# Fitting a nanobody to a BON domain-containing protein

How can one binder cover exposed hydrophobic side chains while also satisfying the charges and backbone groups beside them? This site on a BON domain-containing protein from a Chloroflexota bacterium poses that problem: a helix displays tryptophan and leucine among acidic residues, and a nearby strand carries arginines.

Target: MTMTNETVYVPTDEDILESLHTLVRSHDQVRLSRSYFTYTVVSGVVKLVGNVKTPIVRRAFKDGVLQLAGVSAVDDTELYDDETILWAVGKVLPFGIRARLNHGAVALSGALPAGASAEEIVANVGEIPGVRLVTFN

Starting nanobody: QVQLVEYGGGSVQAGGYLRLSCVASGSSFMAYAMGWYRQAPGKERELVASITVLGFPLYADSVKGRFTISRDNAKNTVYLQMNSLKPEDTAVYYCAAGEGISVLDLYWGQGTQVTVSS

Predicted starting complex, target first:
Amino acid sequence: MTMTNETVYVPTDEDILESLHTLVRSHDQVRLSRSYFTYTVVSGVVKLVGNVKTPIVRRAFKDGVLQLAGVSAVDDTELYDDETILWAVGKVLPFGIRARLNHGAVALSGALPAGASAEEIVANVGEIPGVRLVTFN
Amino acid sequence: QVQLVEYGGGSVQAGGYLRLSCVASGSSFMAYAMGWYRQAPGKERELVASITVLGFPLYADSVKGRFTISRDNAKNTVYLQMNSLKPEDTAVYYCAAGEGISVLDLYWGQGTQVTVSS
């Protein structure tokens, strides 16, 4: 069996993965979050899992991956950003409780208002997609 | 530290309009993501609108086309223009801010009442 000179090279999943490494290394705002996400490649589909800082960075990461040779699709349904998580935290947080957020780690502090349960607050915050850890000082 | 103070609440008839403002004090206001929540009696708190540091807005479906969020960095102020108001818009409206780039700290205003009568 012989391949013709007209056979178009299609990047392998390993080739795509190397391009992904290079993309992440070269994009400052994505690289800042490198310790907080992973990626895999299966048959030209890239899955992104983890946490970045903003919706703009999340979109740029997805779009950059879609531009790589051999990539047919990006699954970013498990890629999250702190800004979106922050707004979701605000929906469930009692007034007077502060939240500090770093790549899905949420540190809560402040005086509990009357009738509030720390355990319930921690549970509600912990159910937010992209939250990895909740602490209460 | 960021302190947020809301202004512009009040009573209005259905179909009317109000403009809320939230004045932020503290350094580095231009680095903040800002948002408006509301909470009606007996209802869960709802994110109404948010605006990124670069001015990119996001809206709840219930207010799209009627409400507009904007920011004026020279005045350290974020606005919520509320048009075509409905009785279901009646709520306490809260300004909120995320401060910081590496670590986001959530800050709240005290709230301002909006009442829309039929």
């Amino acid at each position: 069996m012989t391949m013709t000179n007209e056979t178009v090279y299609v990047p392998t999943d390993e080739d795509i993965l190397e391009s992904l490494h290079t993309l992440v290394r070269s994009h400052d705002q994505v690289r800042l979050s490198r310790s907080y996400f992973t990626y895999t490649v299966v048959s030209g589909v890239v899955k992104l899992v983890g946490n970045v800082k903003t919706p703009i960075v999340r979109r740029a990461f997805k779009d950059g991956v879609l531009q790589l040779a051999g990539v047919s699709a990006v699954d970013d349904t498990e890629l999250y950003d702190d800004e979106t998580i922050l707004w979701a935290v605000g929906k469930v947080l009692p007034f007077g409780i502060r939240a500090r957020l770093n790549h899905g780690a949420v540190a809560l502090s402040g005086a509990l208002p009357a009738g509030a349960s720390a355990e319930e607050i921690v549970a509600n915050v912990g159910e937010i997609p992209g939250v990895r850890l909740v602490t209460f000082n | 530290q960021v302190q947020l103070v809301e202004y512009g609440g009040g009573s209005v008839q259905a179909g009317g309009y109000l403009r809320l403002s939230c004045v932020a004090s503290g350094s580095s206001f231009m680095a903040y993501a800002m948002g408006w929540y509301r909470q009606a009696p007996g209802k869960e708190r709802e994110l109404v609108a948010s605006i990124t540091v670069l001015g990119f807005p996001l809206y709840a479906d219930s207010v799209k086309g009627r409400f507009t969020i904007s920011r004026d960095n020279a005045k350290n102020t974020v606005y919520l223009q509320m048009n075509s108001l409905k009785p279901e818009d009646t709520a306490v409206y809260y300004c909120a801010a995320g401060e910081g780039i590496s670590v986001l700290d959530l800050y709240w205003g005290q709230g301002t009442q909006v009442t829309v009568s039929s």

Every structure and binding outcome described here is computed rather than measured.

At the start, binder A33, Y37, L47 and S50 surround the target's helical W87, while binder Y94 and W108 meet target F95. The binder's CDR3 loop follows the strand, with backbone hydrogen bonds from L104 and L106 to target L101 and A99, respectively.

Each candidate mutates the baseline, the best binder so far. Numbering is sequential along each chain, not by an antibody scheme.

## The strand edge and the binding loops

Would V to I at position 103, with Y to K at position 107, likely compromise the binder's hold? Yes, the predicted hold is far weaker. In the baseline, V103 rests against target R100 and N102, and Y107 grazes target R98. The candidate cannot be placed reliably, so contacts cannot show which mutation is responsible.

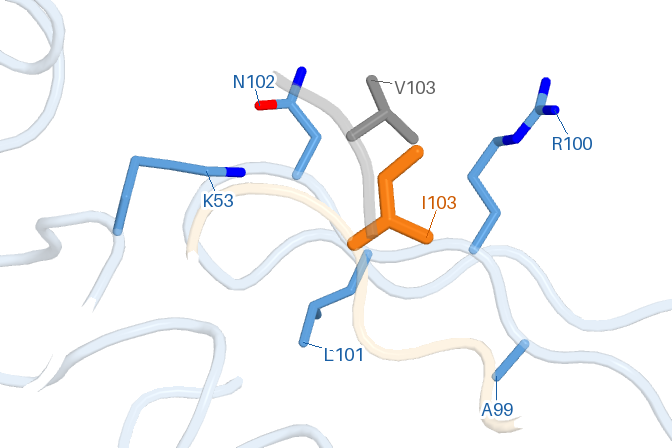
V to I at position 103, overlaid on the baseline pose, with the old side chain gray, the new one orange, and target residues including R100 and N102 blue. In every panel, a dashed line is a polar contact in that particular model; the discussion ignores those that don't recur across predictions.

Weaker or stronger: the binder with T to A at position 52 and Y to L at position 107? Neither; predicted binding is about the same, and the baseline stays. Binder T52 lightly touches target I56 and E83, whereas A52 reaches only E83. Binder L107 gives up the faint contact with target R98. These marginal contacts appear dispensable.

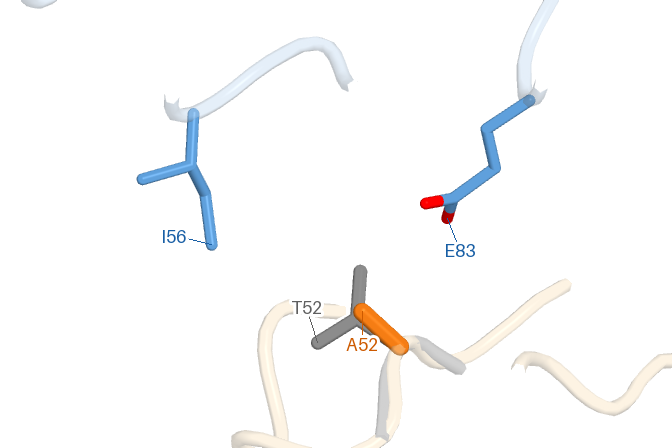
T to A at position 52, beside target I56 and E83.

If L to I at position 104 and Y to D at position 107 were the only differences, would binding remain the same? No, it is predicted to decrease. Binder I104 keeps the backbone bond to target L101 but trades packing against E83 for K53. Binder D107 gains a salt bridge to target R98, so a new charge pair does not guarantee improvement.

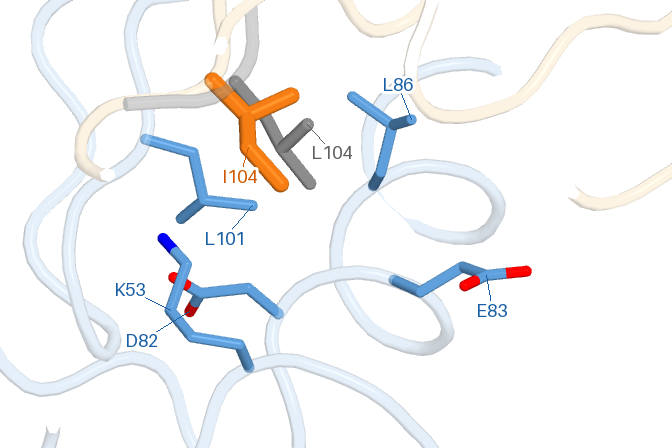
L to I at position 104, among target K53, D82, E83, L86 and L101.

Does G to R at position 98, with D to N at position 105, strengthen the hold? No, modelled binding becomes much weaker. Binder G98 lies close to target L86 and W87, and binder D105 forms a salt bridge with target R100. No dependable pose emerges. A bulky charge beside hydrophobic residues could be costly, as could neutralizing the acid.

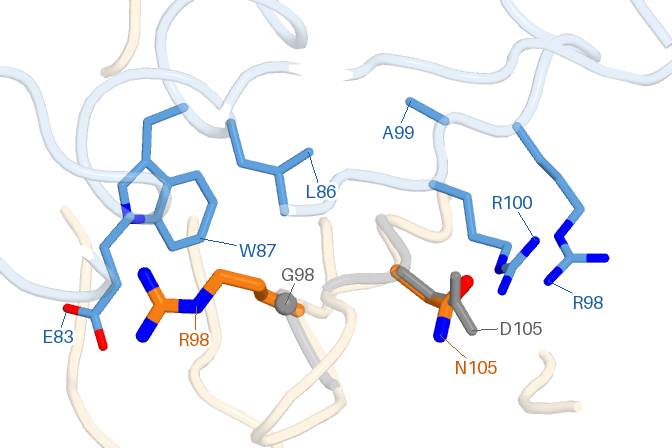
G to R at position 98 and D to N at position 105, with target L86, W87 and R100.

## CDR2 and the helical surface

Where does the candidate with T to S at position 52 and V to Y at position 53 stand? Ahead in predicted binding, so it becomes the baseline. Binder S52 skims target I56 and E83 as threonine does, and position 53 makes no lasting contact before or after. However, binder F56 now packs against target I56, suggesting that one or both mutations reshape the loop.

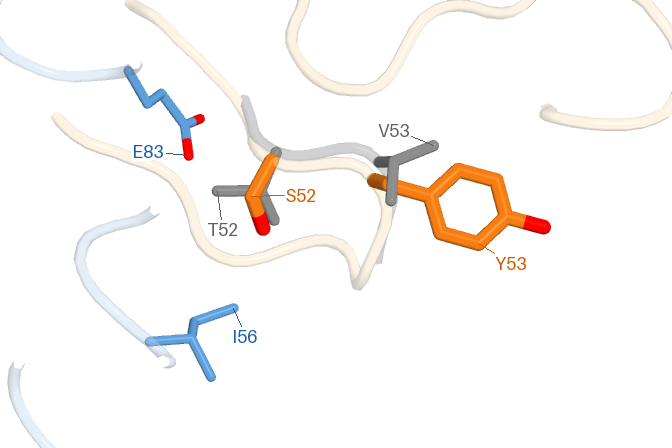
T to S at position 52 and V to Y at position 53, with target I56 and E83.

Is binding enhanced by S to I at position 50? No, the prediction is diminished binding. Either side chain contacts target W87. Binder A96 gains packing there, but binder A33 loses it against target E83. The larger, branched residue may shift how the binder sits on the helix.

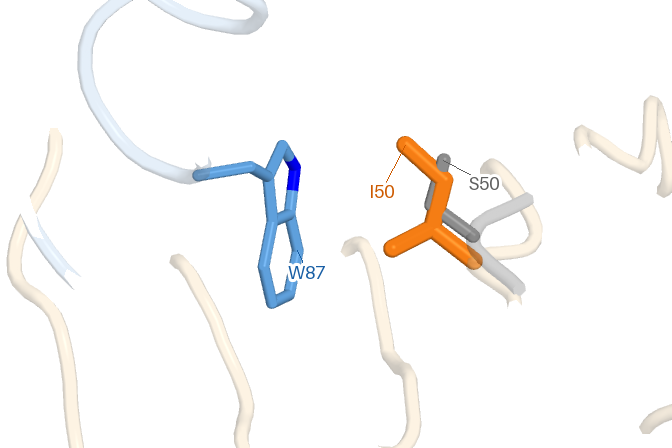
S to I at position 50, against target W87.

## Between the helix and the strand

Would L to D at position 106 likely compromise the hold? Unlikely; the computed hold stays about level, and the baseline is kept. Binder L106 contacts target L86 and bonds to the A99 backbone, whereas D106 lies against target F95. The binder adopts a different pose, so this is no evidence that aspartate suits the original spot.

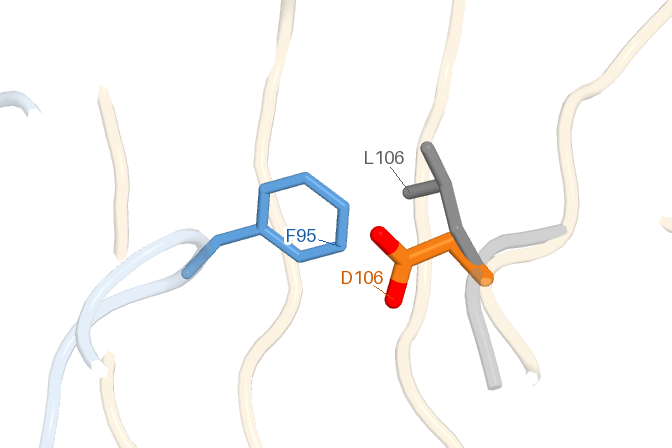
L to D at position 106 near target F95, with the old binder overlaid on the new pose.

Weaker or stronger: the binder with A to Y at position 96 and L to S at position 106? Far weaker, by prediction. Binder A96 just reaches target W87, and L106 covers target L86. Tyrosine might crowd the helix while serine removes hydrophobic cover, but there is no trustworthy pose to check either idea.

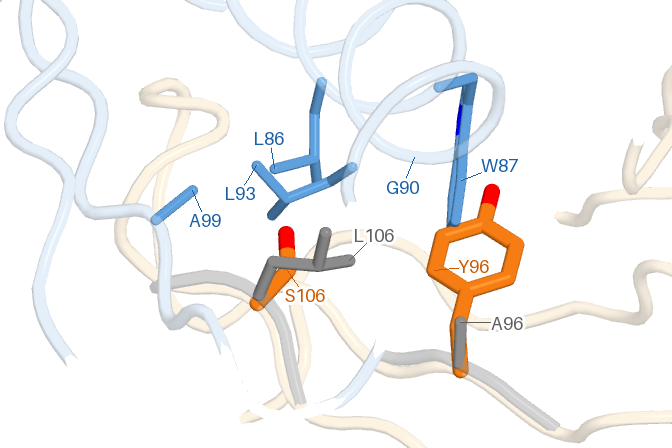
A to Y at position 96 and L to S at position 106, overlaid on the baseline pose near target L86, W87 and A99.

With only F to L at position 56 and L to I at position 106 changed, would binding remain the same? No, it is expected to fall. Binder L56 only brushes target I56, where phenylalanine packs. Binder I106 still meets target L86 but lacks the backbone bond to A99. Both mutations preserve hydrophobicity, which suggests that shape matters.

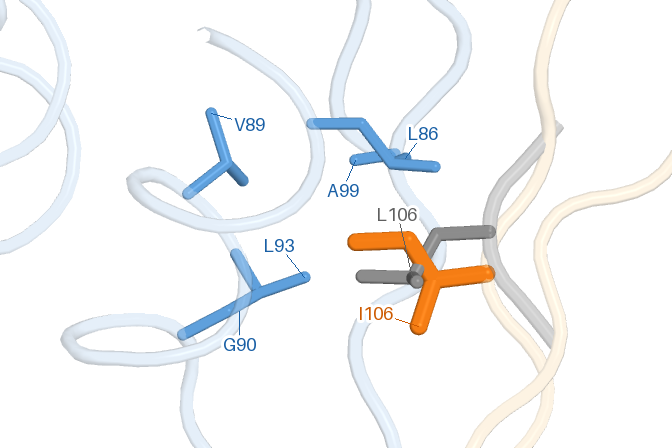
L to I at position 106, near target L86, G90 and A99.

## The helix face

Does A to G at position 33, with S to V at position 52, strengthen the hold? No, predicted binding weakens. Binder A33 sits against target E83 and W87, while glycine scarcely reaches W87. Binder V52 picks up target E83, but binder F56 loses its packing against target I56. Either the missing methyl group or an altered CDR2 could explain the decline.

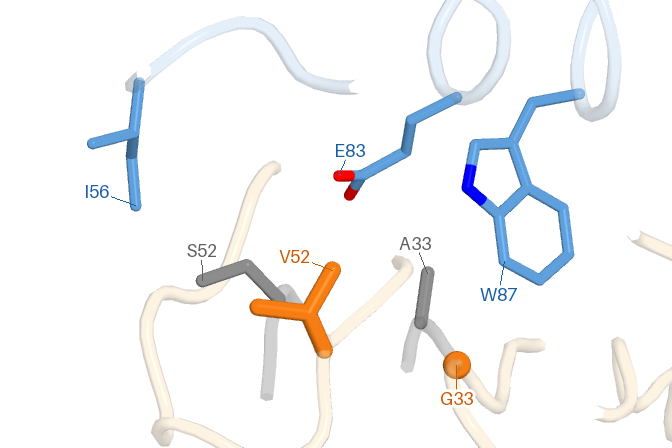
A to G at position 33 and S to V at position 52, with target I56, E83 and W87.

Where does the candidate with G to I at position 98 and L to I at position 104 stand? Ahead in modelled binding, and both mutations carry forward. Where glycine only grazes target L86, binder I98 packs against E83, L86 and W87. Binder I104 retains target D82 and the backbone bond, adding packing with L86 and L101. Binder A96 and L106 also settle onto target W87, and binder R45 onto target K91. Filling a hydrophobic gap plausibly helps, although neither mutation is tested alone.

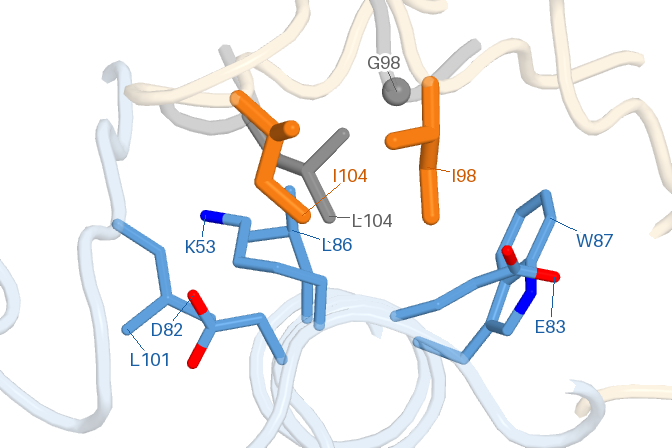
G to I at position 98 and L to I at position 104, with target D82, E83, L86, W87 and L101.

## CDR3 along the strand and helix

Is binding enhanced by L to T at position 106? No, computed binding is diminished. The baseline's L106 now spans target L86 and W87. Threonine keeps L86 and restores the backbone bond to target A99, but misses W87. Binder A33 and I98 also lose packing with target E83, and binder A96 with W87. The lost packing seems to outweigh the bond, even with another gained from the binder's I101 backbone to target K53.

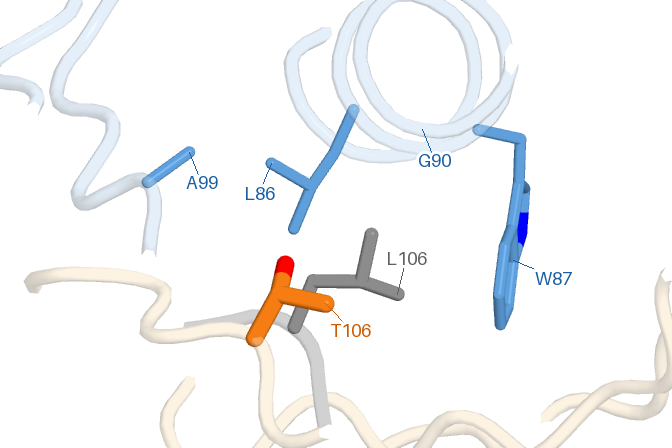
L to T at position 106, with target L86, W87 and A99.

Would Y to G at position 107 likely compromise the hold? Yes, severely, according to the prediction. Binder Y107 hardly touches target R98, so contacts do not explain the loss, and the candidate has no reliable pose. Since leucine is tolerated here in an earlier pair, glycine may simply make the loop too flexible.

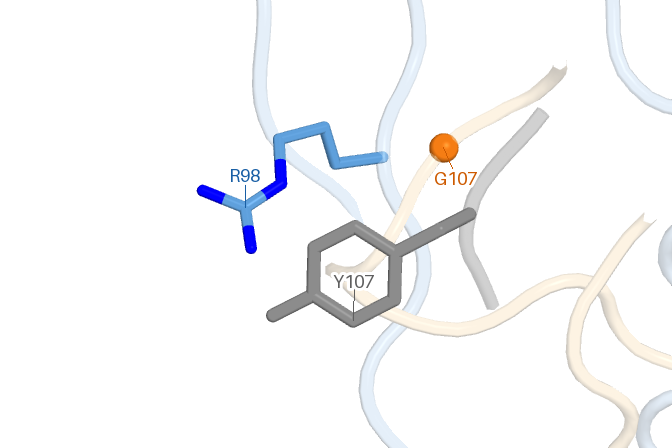
Y to G at position 107, overlaid on the baseline pose near target R98.

Weaker or stronger: the binder with D to E at position 105? Stronger in the prediction, and it becomes the baseline. Binder D105 pairs with target R100, whereas E105 forms its salt bridge with target R98 while still lying against R100. The extra methylene probably lets the acid engage both arginines.

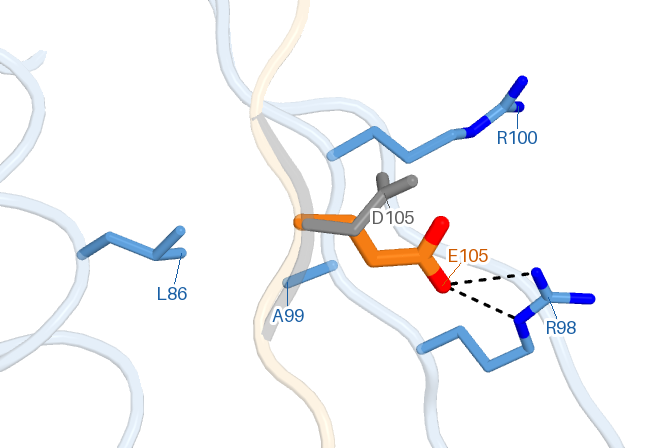
D to E at position 105, with target R98 and R100.

If S to L at position 50 and A to E at position 96 were the only differences, would binding remain the same? No, it is predicted to drop sharply. Binder S50 and A96 both sit against target W87. The candidate's placement is uncertain, but added bulk or a buried charge could disrupt the fit around that ring.

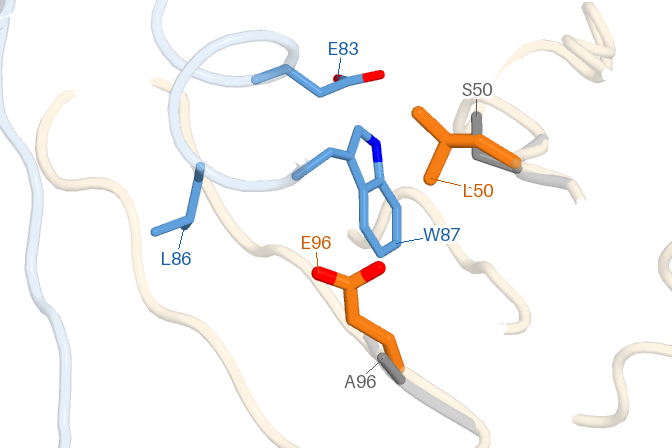
S to L at position 50 and A to E at position 96, overlaid on the baseline pose near target W87.

Does L to W at position 106 strengthen the hold? No, modelled binding is far weaker. Binder W106 keeps target L86, exchanges W87 for G90, and bonds to the A99 backbone. Meanwhile, binder R45 and Y94 lose their packing against target F95. The large ring may push the framework away from that loop.

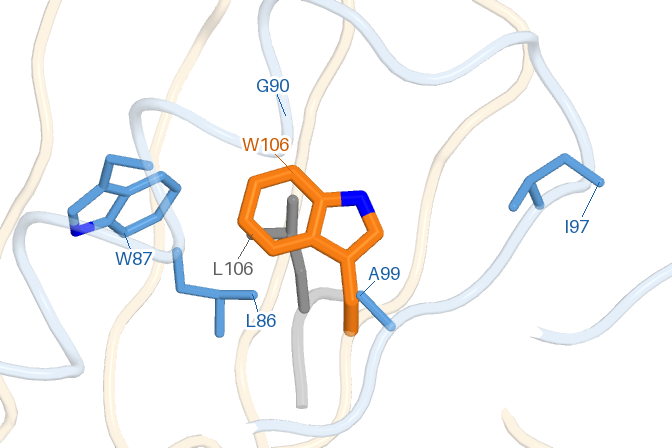
L to W at position 106, with target L86, W87, G90 and A99.

## What the whole interface asks for

The best design carries S52, Y53, I98, I104 and E105. It has a confidently modelled interface and is predicted to bind far better than the starting nanobody.

Its sequence: QVQLVEYGGGSVQAGGYLRLSCVASGSSFMAYAMGWYRQAPGKERELVASISYLGFPLYADSVKGRFTISRDNAKNTVYLQMNSLKPEDTAVYYCAAIEGISVIELYWGQGTQVTVSS

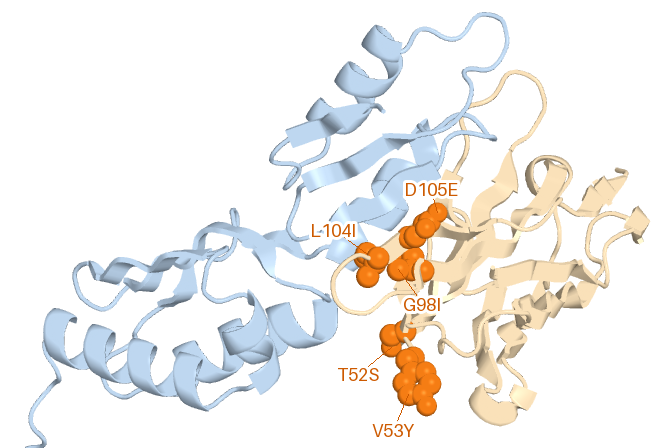
The whole complex, with the target pale blue, the binder pale orange and the mutated side chains as orange spheres.

The predictions favor hydrophobic cover over target L86 and W87, supplied by binder I98 and I104 together and by leucine at 106. Along the strand, they favor a backbone bond to target L101 and glutamate at binder position 105. In CDR2, they favor S52 paired with Y53, with F56 reaching target I56. Binder Y37, R45, L47, Y94 and W108 provide framework contacts, though no candidate varies them.

The predictions also favor keeping binder A33, S50 and A96 as small neighbors of target W87. They argue against bulk at binder position 50, glycine at 107, and threonine or tryptophan at 106. Less certainly, because the evidence comes from paired mutations, they discourage large or charged residues at 96 and arginine at 98.